# Changing a minibinder against a Fodinibius VapC toxin

The binder covers a surface where aromatic and aliphatic side chains lie among charged ones, spread over helices, loops and short stretches of strand. That surface belongs to a type II toxin-antitoxin system VapC family toxin from Fodinibius.

Target sequence: MSNYVIDASVALKWFIWEEGTEEAHQLLDQLNFFWVPDLFLTEIDAILTKKVRRGELEVSDAFQKRKVFRQLPYKIIPFEEISEFAFHLSTAFPVTFFDATYLAVAVDYEAIFYTADKRLVKGMVDSPFEENIGGLNY

Starting binder, 89 residues: MSEKEYLEFFQVIIMNLAVDIHTDDIKEVDVNEEEFDKAKEEYKKKLSDYENGKATIEEAMEPFKKVRDVYFKSMREYEKLMEEEEKNQ

Predicted structure:
């Protein structure tokens, strides 16, 4: 049993058949704890609306997926709890502030930020937080 | 997250996968719909066993993985059929 922080793109693969879906479901092979910053919900909506605009998802299906995501039993961490730490992470390492919020949650809750962003994972190699980030392989 | 919350989460996932399996496009090619429905029924039975103290959470997770694996098989087969149709047009 492990603690994970997931970004919106990884969580979406649990509900949308796309590249990486089978690999993302491996996180569900065991009882794991999932933590997210509140930015996660904003990013889910951003991705769903983008898929509709691209013709990859019907509007009605997107609304249904949105409801599904709101039923997930993850722990939402308020921005103010991690904002200062995220600011320091983003100024000290090659990570965006948004990615730094996910990483900050992972460090604070002794979790692994699991992401499909290979550049982000590579950028944290040899950092003090290398063990708090991992890549989805596909 | 409690064991009950995990099982509710898995039910939500299964319901979403069922929508995909029963869409007109996938249903018309009859890819594993009966196998998926059977696996989903096995999960419902094991969930009941868990709620009655007759199964562990890990035992209830096994049929969930089976439902998911049938879904993956169905989606891979559907993709292959769609690729073949595009080449034949």
């Amino acid at each position: 049993m492990s603690n994970y922080v997931i970004d919106a793109s990884v969580a979406l693969k649990w509900f949308i058949w796309e590249e990486g879906t089978e690999e993302a479901h491996q996180l569900l092979d065991q009882l794991n704890f999932f933590w997210v910053p509140d930015l996660f919900l904003t990013e889910i909506d951003a991705i769903l609306t983008k898929k509709v605009r691209r013709g990859e998802l019907e509007v009605s299906d997107a609304f249904q997926k949105r409801k599904v995501f709101r039923q997930l039993p993850y722990k939402i961490i308020p921005f103010e709890e991690i904002s200062e730490f995220a600011f320091h992470l983003s100024t000290a390492f090659p990570v965006t502030f948004f990615d730094a919020t996910y990483l900050a949650v992972a460090v604070d809750y002794e979790a692994i930020f699991y992401t499909a962003d290979k550049r982000l994972v590579k950028g944290m190699v040899d950092s003090p937080f290398e063990e708090n980030i991992g890549g989805l392989n596909y | 997250m409690s064991e009950k919350e995990y099982l509710e989460f898995f039910q939500v996932i299964i319901m979403n996968l069922a929508v995909d399996i029963h869409t007109d496009d996938i249903k018309e090619v009859d890819v594993n719909e009966e196998e998926f429905d059977k696996a989903k029924e096995e999960y419902k039975k094991k969930l009941s066993d868990y709620e009655n103290g007759k199964a562990t959470i890990e035992e209830a997770m096994e049929p969930f993985k089976k439902v998911r694996d049938v879904y993956f098989k169905s989606m891979r087969e559907y993709e292959k059929l769609m690729e073949e149709e595009e080449k034949n047009q």

Every complex here is a computer model, and every binding outcome is a prediction drawn from such models, not a measurement. Each variant is built from and compared with the incumbent, the best design so far. Positions always refer to the binder, which meets the target mainly through its first and third helices. Residues written like W17 are the target's unless marked as the binder's.

## I to L at position 13, E to D at position 79

Q: The isoleucine rests against F15, and the glutamate packs against and hydrogen-bonds to W17. What follows from these conservative changes?

A: Predicted binding is improved, and this variant becomes the incumbent. The leucine reaches H25 as well as F15, while the aspartate keeps the hold on W17, though binder F64 loses L28. Leucine's branching may fit better here, but neither change is tested alone.

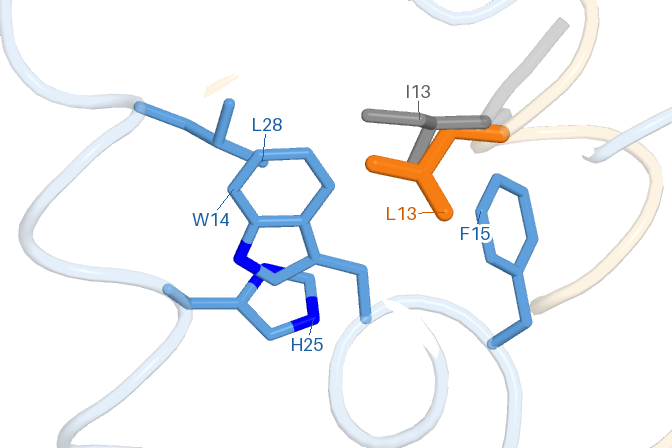
I to L at position 13 beside W14, F15, H25 and L28, with the old side chain gray, the new one orange and target residues blue. Only one of the repeated predictions is pictured each time, with dashes for its possible hydrogen bonds; the discussion ignores those that don't recur across predictions.

## K to R at position 4, L to A at position 7, P to A at position 63

Q: None of these residues has a steady target contact. Does replacing them matter?

A: The combination is predicted to be advantageous and is carried forward. The new residues make no steady contact either, so the interface offers no explanation. Alanine in place of proline may stabilize the third helix.

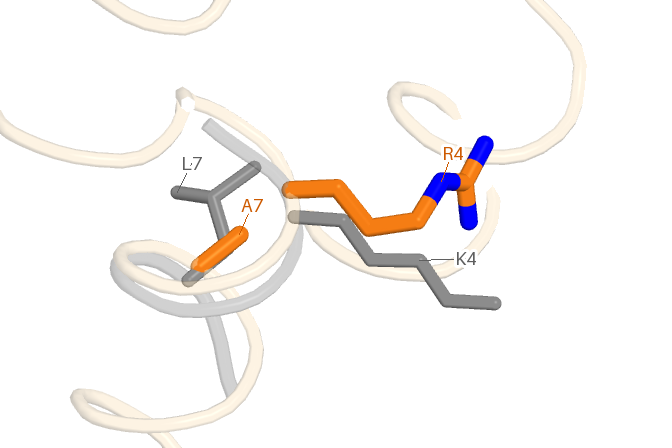
K to R at position 4 and L to A at position 7, with no target residue near enough to draw.

## E to D at position 3, L to A at position 17

Q: The glutamate only grazes L31, and the leucine only grazes W14. What does shortening both do?

A: Predicted binding is reduced, so the incumbent stays. Both light contacts disappear, and binder Y71 leaves W17, although binder F9 gains W14. These small shifts do not clearly explain the result.

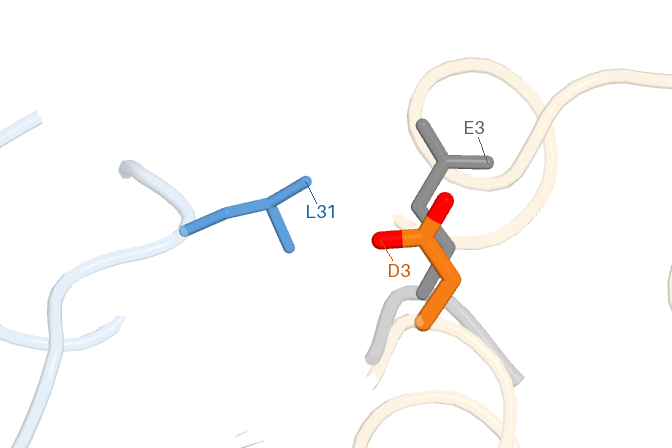
E to D at position 3, near L31.

## L to V at position 17, R to K at position 76

Q: The leucine brushes W14, while the arginine lies against W17 and E22 and forms a salt bridge with the latter. How do valine and lysine fare?

A: The pair is predicted to be damaging and is dropped. Lysine keeps W17 and the salt bridge but no longer packs against E22, and valine has no steady contact. Lost packing may contribute, as may valine's poor fit to a helix.

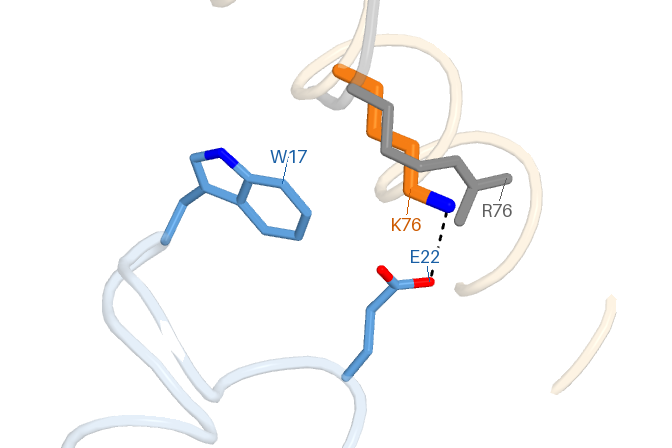
R to K at position 76, beside W17 and E22.

## E to Q at position 3, V to T at position 12, K to P at position 65

Q: The glutamate brushes L31, the valine sits against V68 and Q71, and the lysine packs on D29 and hydrogen-bonds to its backbone. What happens?

A: Predicted binding is greatly reduced, leaving the incumbent in place. Glutamine still brushes L31, threonine keeps only V68, and proline loses D29. Nearby binder R68 also loses its bond to the H25 backbone, suggesting that proline, which lacks a backbone NH, disturbs the third helix.

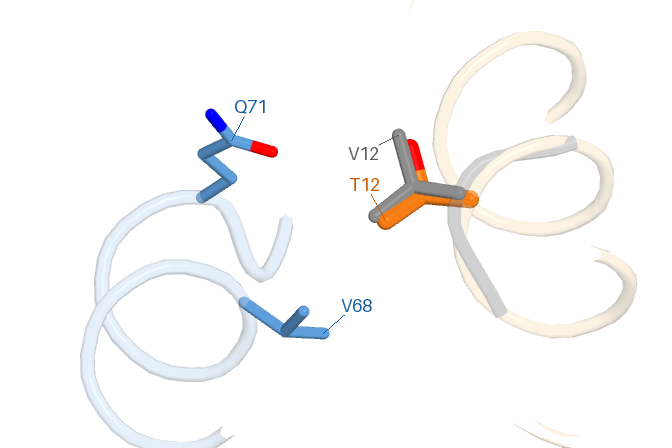
V to T at position 12, beside V68 and Q71.

## D to E at position 20, F to Y at position 64, F to L at position 72

Q: The aspartate grazes W17 and binder F64 grazes H25, while binder F72 lies against W17, E22 and H25. How does this variant compare?

A: It is predicted to be severely damaging and is discarded. Glutamate gains a salt bridge with K65, and tyrosine only brushes H25 and L28. Leucine keeps W17 and E22 but loses H25, perhaps because spanning that patch takes a broad ring.

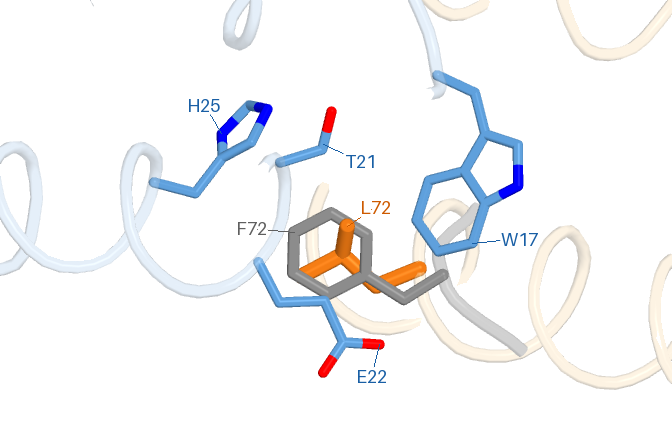
F to L at position 72, among W17, T21, E22 and H25.

## F to L at position 9, I to V at position 57, R to E at position 76

Q: The phenylalanine nestles among F15, L28, L72 and P73, the isoleucine meets L31, and the arginine packs against W17 and pairs with E22. What do smaller side chains and a reversed charge bring?

A: Predicted binding is sharply reduced, and the incumbent stands. Leucine merely skims L28 and L72, valine hardly reaches L31, and glutamate keeps W17 but puts a negative charge beside E22. Looser packing and repulsion could both contribute.

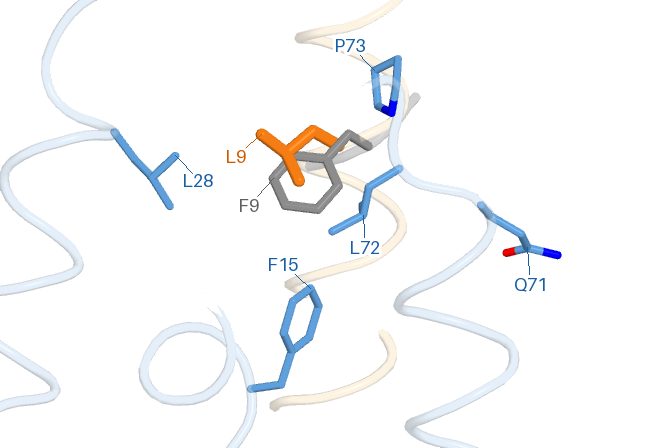
F to L at position 9, among F15, L28, Q71, L72 and P73.

## Y to V at position 6, F to Y at position 64, D to T at position 79

Q: The tyrosine packs against L31 and P73 and hydrogen-bonds to the N32 backbone. The phenylalanine brushes H25, and the aspartate packs against and bonds to W17. What is the result?

A: The changes are predicted to be highly damaging and are not kept. The new tyrosine hydrogen-bonds to H25 and threonine still bonds to W17, but valine retains only L31. Lacking both ring and hydroxyl, it plausibly leaves this end poorly anchored.

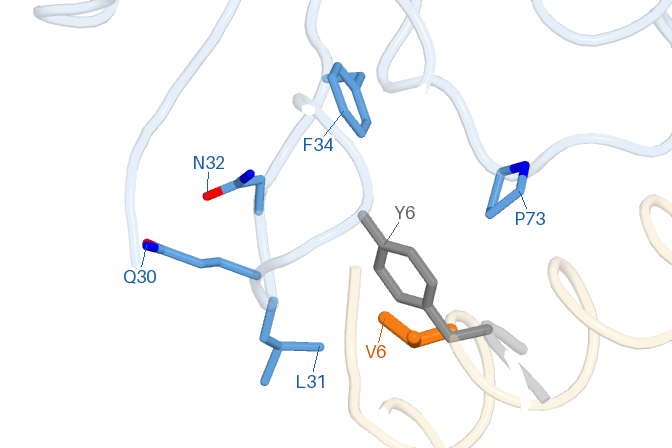
Y to V at position 6, near L31, N32 and P73.

## M to V at position 1, Y to I at position 6, R to Q at position 68

Q: The methionine touches P73, and the tyrosine holds L31, P73 and the N32 backbone. The arginine packs against H25, bonds to its backbone and forms a salt bridge with D29. How do the replacements do?

A: Predicted binding is greatly reduced, and the incumbent remains. The model cannot place this variant with confidence, so its contacts are unknown. Weakening separate anchors at once is a possible cause.

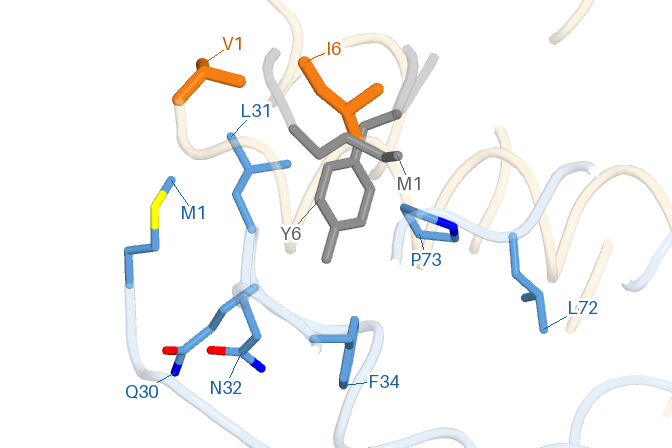
Y to I at position 6 and M to V at position 1, laid onto the incumbent's pose near L31, N32 and P73.

## Y to I at position 6, K to L at positions 40 and 87

Q: The tyrosine engages L31, N32 and P73, while neither lysine has a steady target contact. What comes of this combination?

A: It is predicted to be damaging and is set aside. Isoleucine keeps only L31, and the leucines make no steady contact. As with valine, the lost ring and hydrogen bond are the likeliest cost.

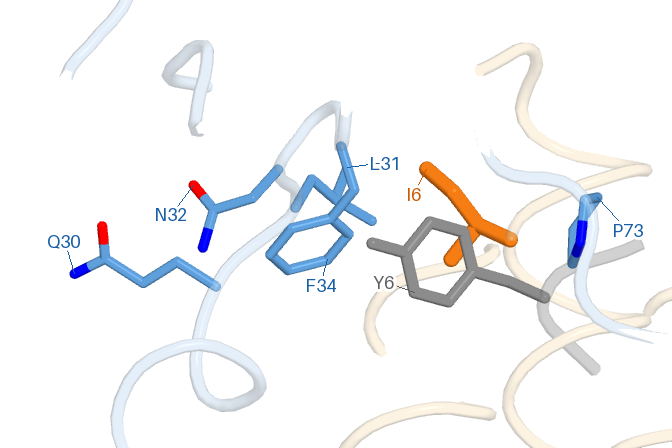
Y to I at position 6, near L31, N32 and P73.

## N to D at position 16, R to A at position 68

Q: The asparagine packs against F15 and hydrogen-bonds to its backbone and to K65. The arginine grips H25 and D29. What do aspartate and alanine do?

A: Predicted binding is reduced, so the incumbent holds. Aspartate has no steady contact and alanine only grazes H25. The binder shifts, with its Y6 leaving L31 and N32 for F33, K75 and the P73 backbone. The lost polar bonds may have helped hold it in place.

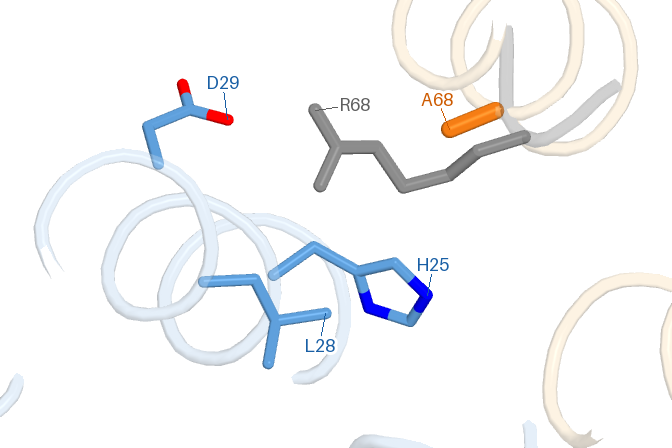
R to A at position 68, beside H25, L28 and D29.

## F to I at position 9, D to E at position 79

Q: The phenylalanine contacts F15, L28, L72 and P73, and the aspartate holds W17. How does the design respond?

A: The variant is predicted to be strongly damaging and is dropped. Glutamate preserves the W17 contacts, whereas isoleucine keeps L72 and P73 but loses F15 and L28. Together with the earlier leucine, this suggests that smaller aliphatic side chains underfill the hollow.

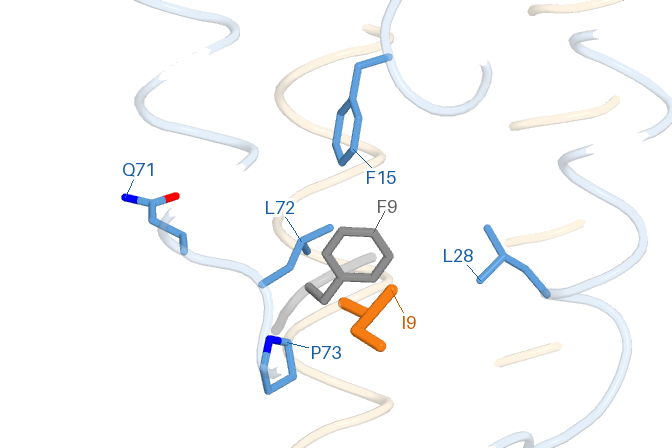
F to I at position 9, among F15, L28, Q71, L72 and P73.

## L to A at position 17, H to F at position 22, E to L at position 85

Q: The leucine brushes W14, and neither the histidine nor the glutamate has a steady contact. What do these changes yield?

A: Predicted binding is improved, making this the new incumbent. The pose shifts: alanine now sits against F15 and V68, phenylalanine meets H25, and binder Y6 moves to F33 and the P73 backbone. The new leucine has no steady contact. The small alanine and added ring may let the first helix settle differently. The same alanine appears in an earlier losing variant, so its value may depend on its company.

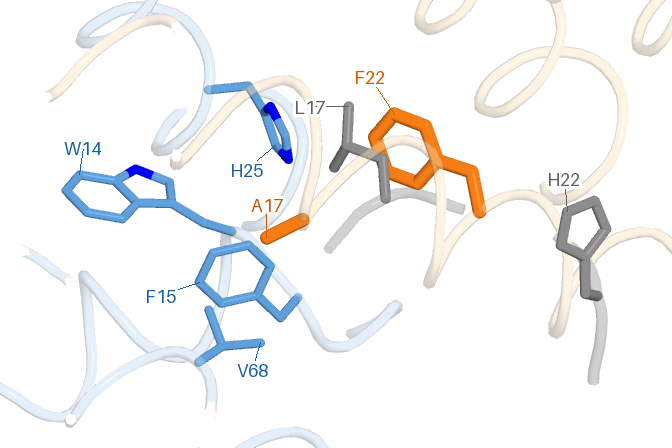
L to A at position 17 and H to F at position 22, with the old binder laid onto the new pose near W14, F15, H25 and V68.

## A to E at position 17, A to L at position 18, I to V at position 21

Q: All these residues touch F15, with position 17 also meeting V68 and position 21 meeting K65. What does reshaping this patch do?

A: It is predicted to be tolerated, without displacing the incumbent. Leucine reaches W14, F15 and H25, while glutamate keeps only V68 and valine only F15. Gains and losses may cancel.

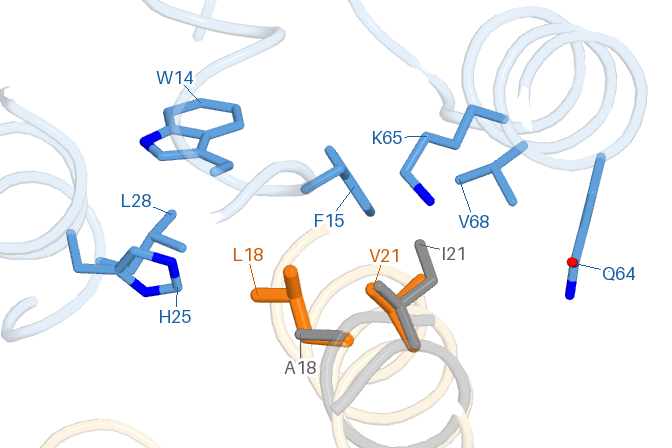
A to L at position 18 and I to V at position 21, near W14, F15, H25, K65 and V68.

## D to T at position 24, M to H at position 61, F to L at position 72

Q: The aspartate hydrogen-bonds to Q64, the methionine lies along D29, Q30 and L31, and the phenylalanine spans W17, E22 and H25. What is the effect?

A: Predicted binding is greatly reduced, and the variant is discarded. Threonine only brushes Q64. Histidine keeps D29 and bonds to the L28 backbone but gives up Q30 and L31. Leucine again loses H25, adding to the suspicion that position 72 needs its ring.

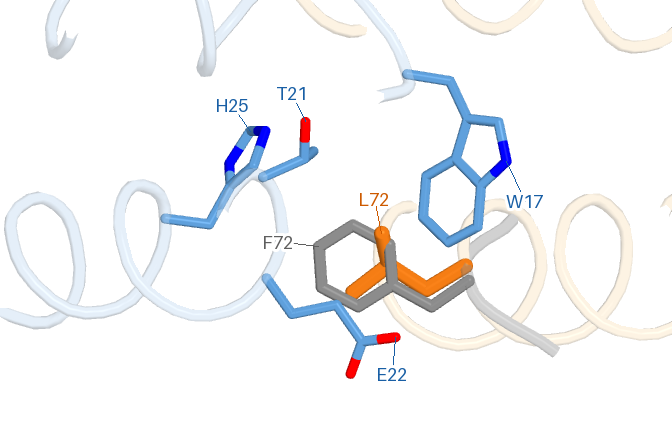
F to L at position 72, beside W17, T21, E22 and H25.

## E to M at position 3, R to W at position 76, D to L at position 79

Q: The glutamate grazes the target's M1, the arginine packs against W17 and pairs with E22, and the aspartate bonds to W17. What happens without these charges?

A: Predicted binding is essentially unchanged, and the incumbent is retained. Methionine reaches F33, and tryptophan packs against W17 and E22 while hydrogen-bonding to E22. Leucine has no steady contact. The new interactions may offset the lost salt bridge and W17 bond.

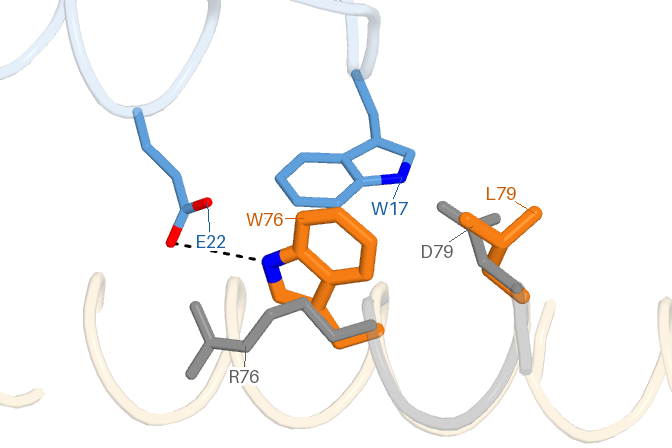
R to W at position 76 and D to L at position 79, beside W17 and E22.

## The best design

The best design combines the changes carried forward at positions 4, 7, 13, 17, 22, 63, 79 and 85. Its predicted binding is greatly improved over the start, and its interface is modeled with confidence.

Final sequence: MSEREYAEFFQVLIMNAAVDIFTDDIKEVDVNEEEFDKAKEEYKKKLSDYENGKATIEEAMEAFKKVRDVYFKSMREYDKLMEELEKNQ

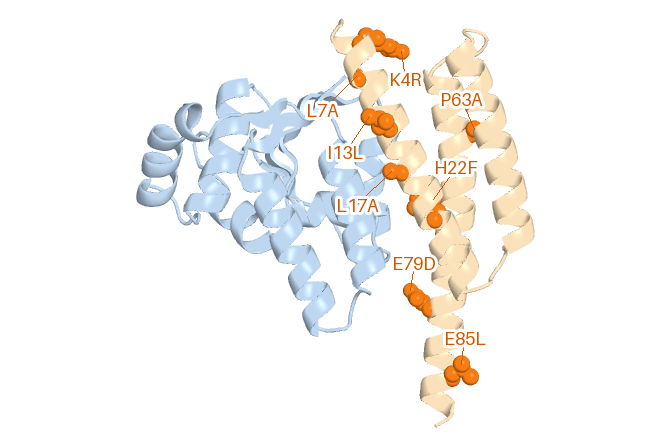
The final complex, with the target pale blue, the binder pale orange and side chains that differ from the start as orange spheres.

## What this target wants

Because changes come in groups, these preferences are inferences. On the first helix, the predictions favor tyrosine at position 6 and phenylalanine at position 9, both beside P73, though alternatives are tried only before the incumbent's pose shifts. In the final pose, binder F10 and I14 cover the nonpolar surface around L72, small or aliphatic residues at positions 17, 18 and 21 surround F15, and binder F22 meets H25. Some reshaping around F15 is tolerated.

On the third helix, they favor nonpolar residues at positions 57 and 61 against L31, arginine at position 68 for H25 and D29, and phenylalanine at position 72 across W17, E22 and H25. Position 76 suits a large side chain that covers W17 and bonds to E22, either arginine or, in the combination tried, tryptophan. The bond from position 79 to W17 appears replaceable.

The predictions argue against aliphatic replacements for the rings at positions 6, 9 and 72, losing the arginine at position 68, proline within the third helix, and a negative charge facing E22.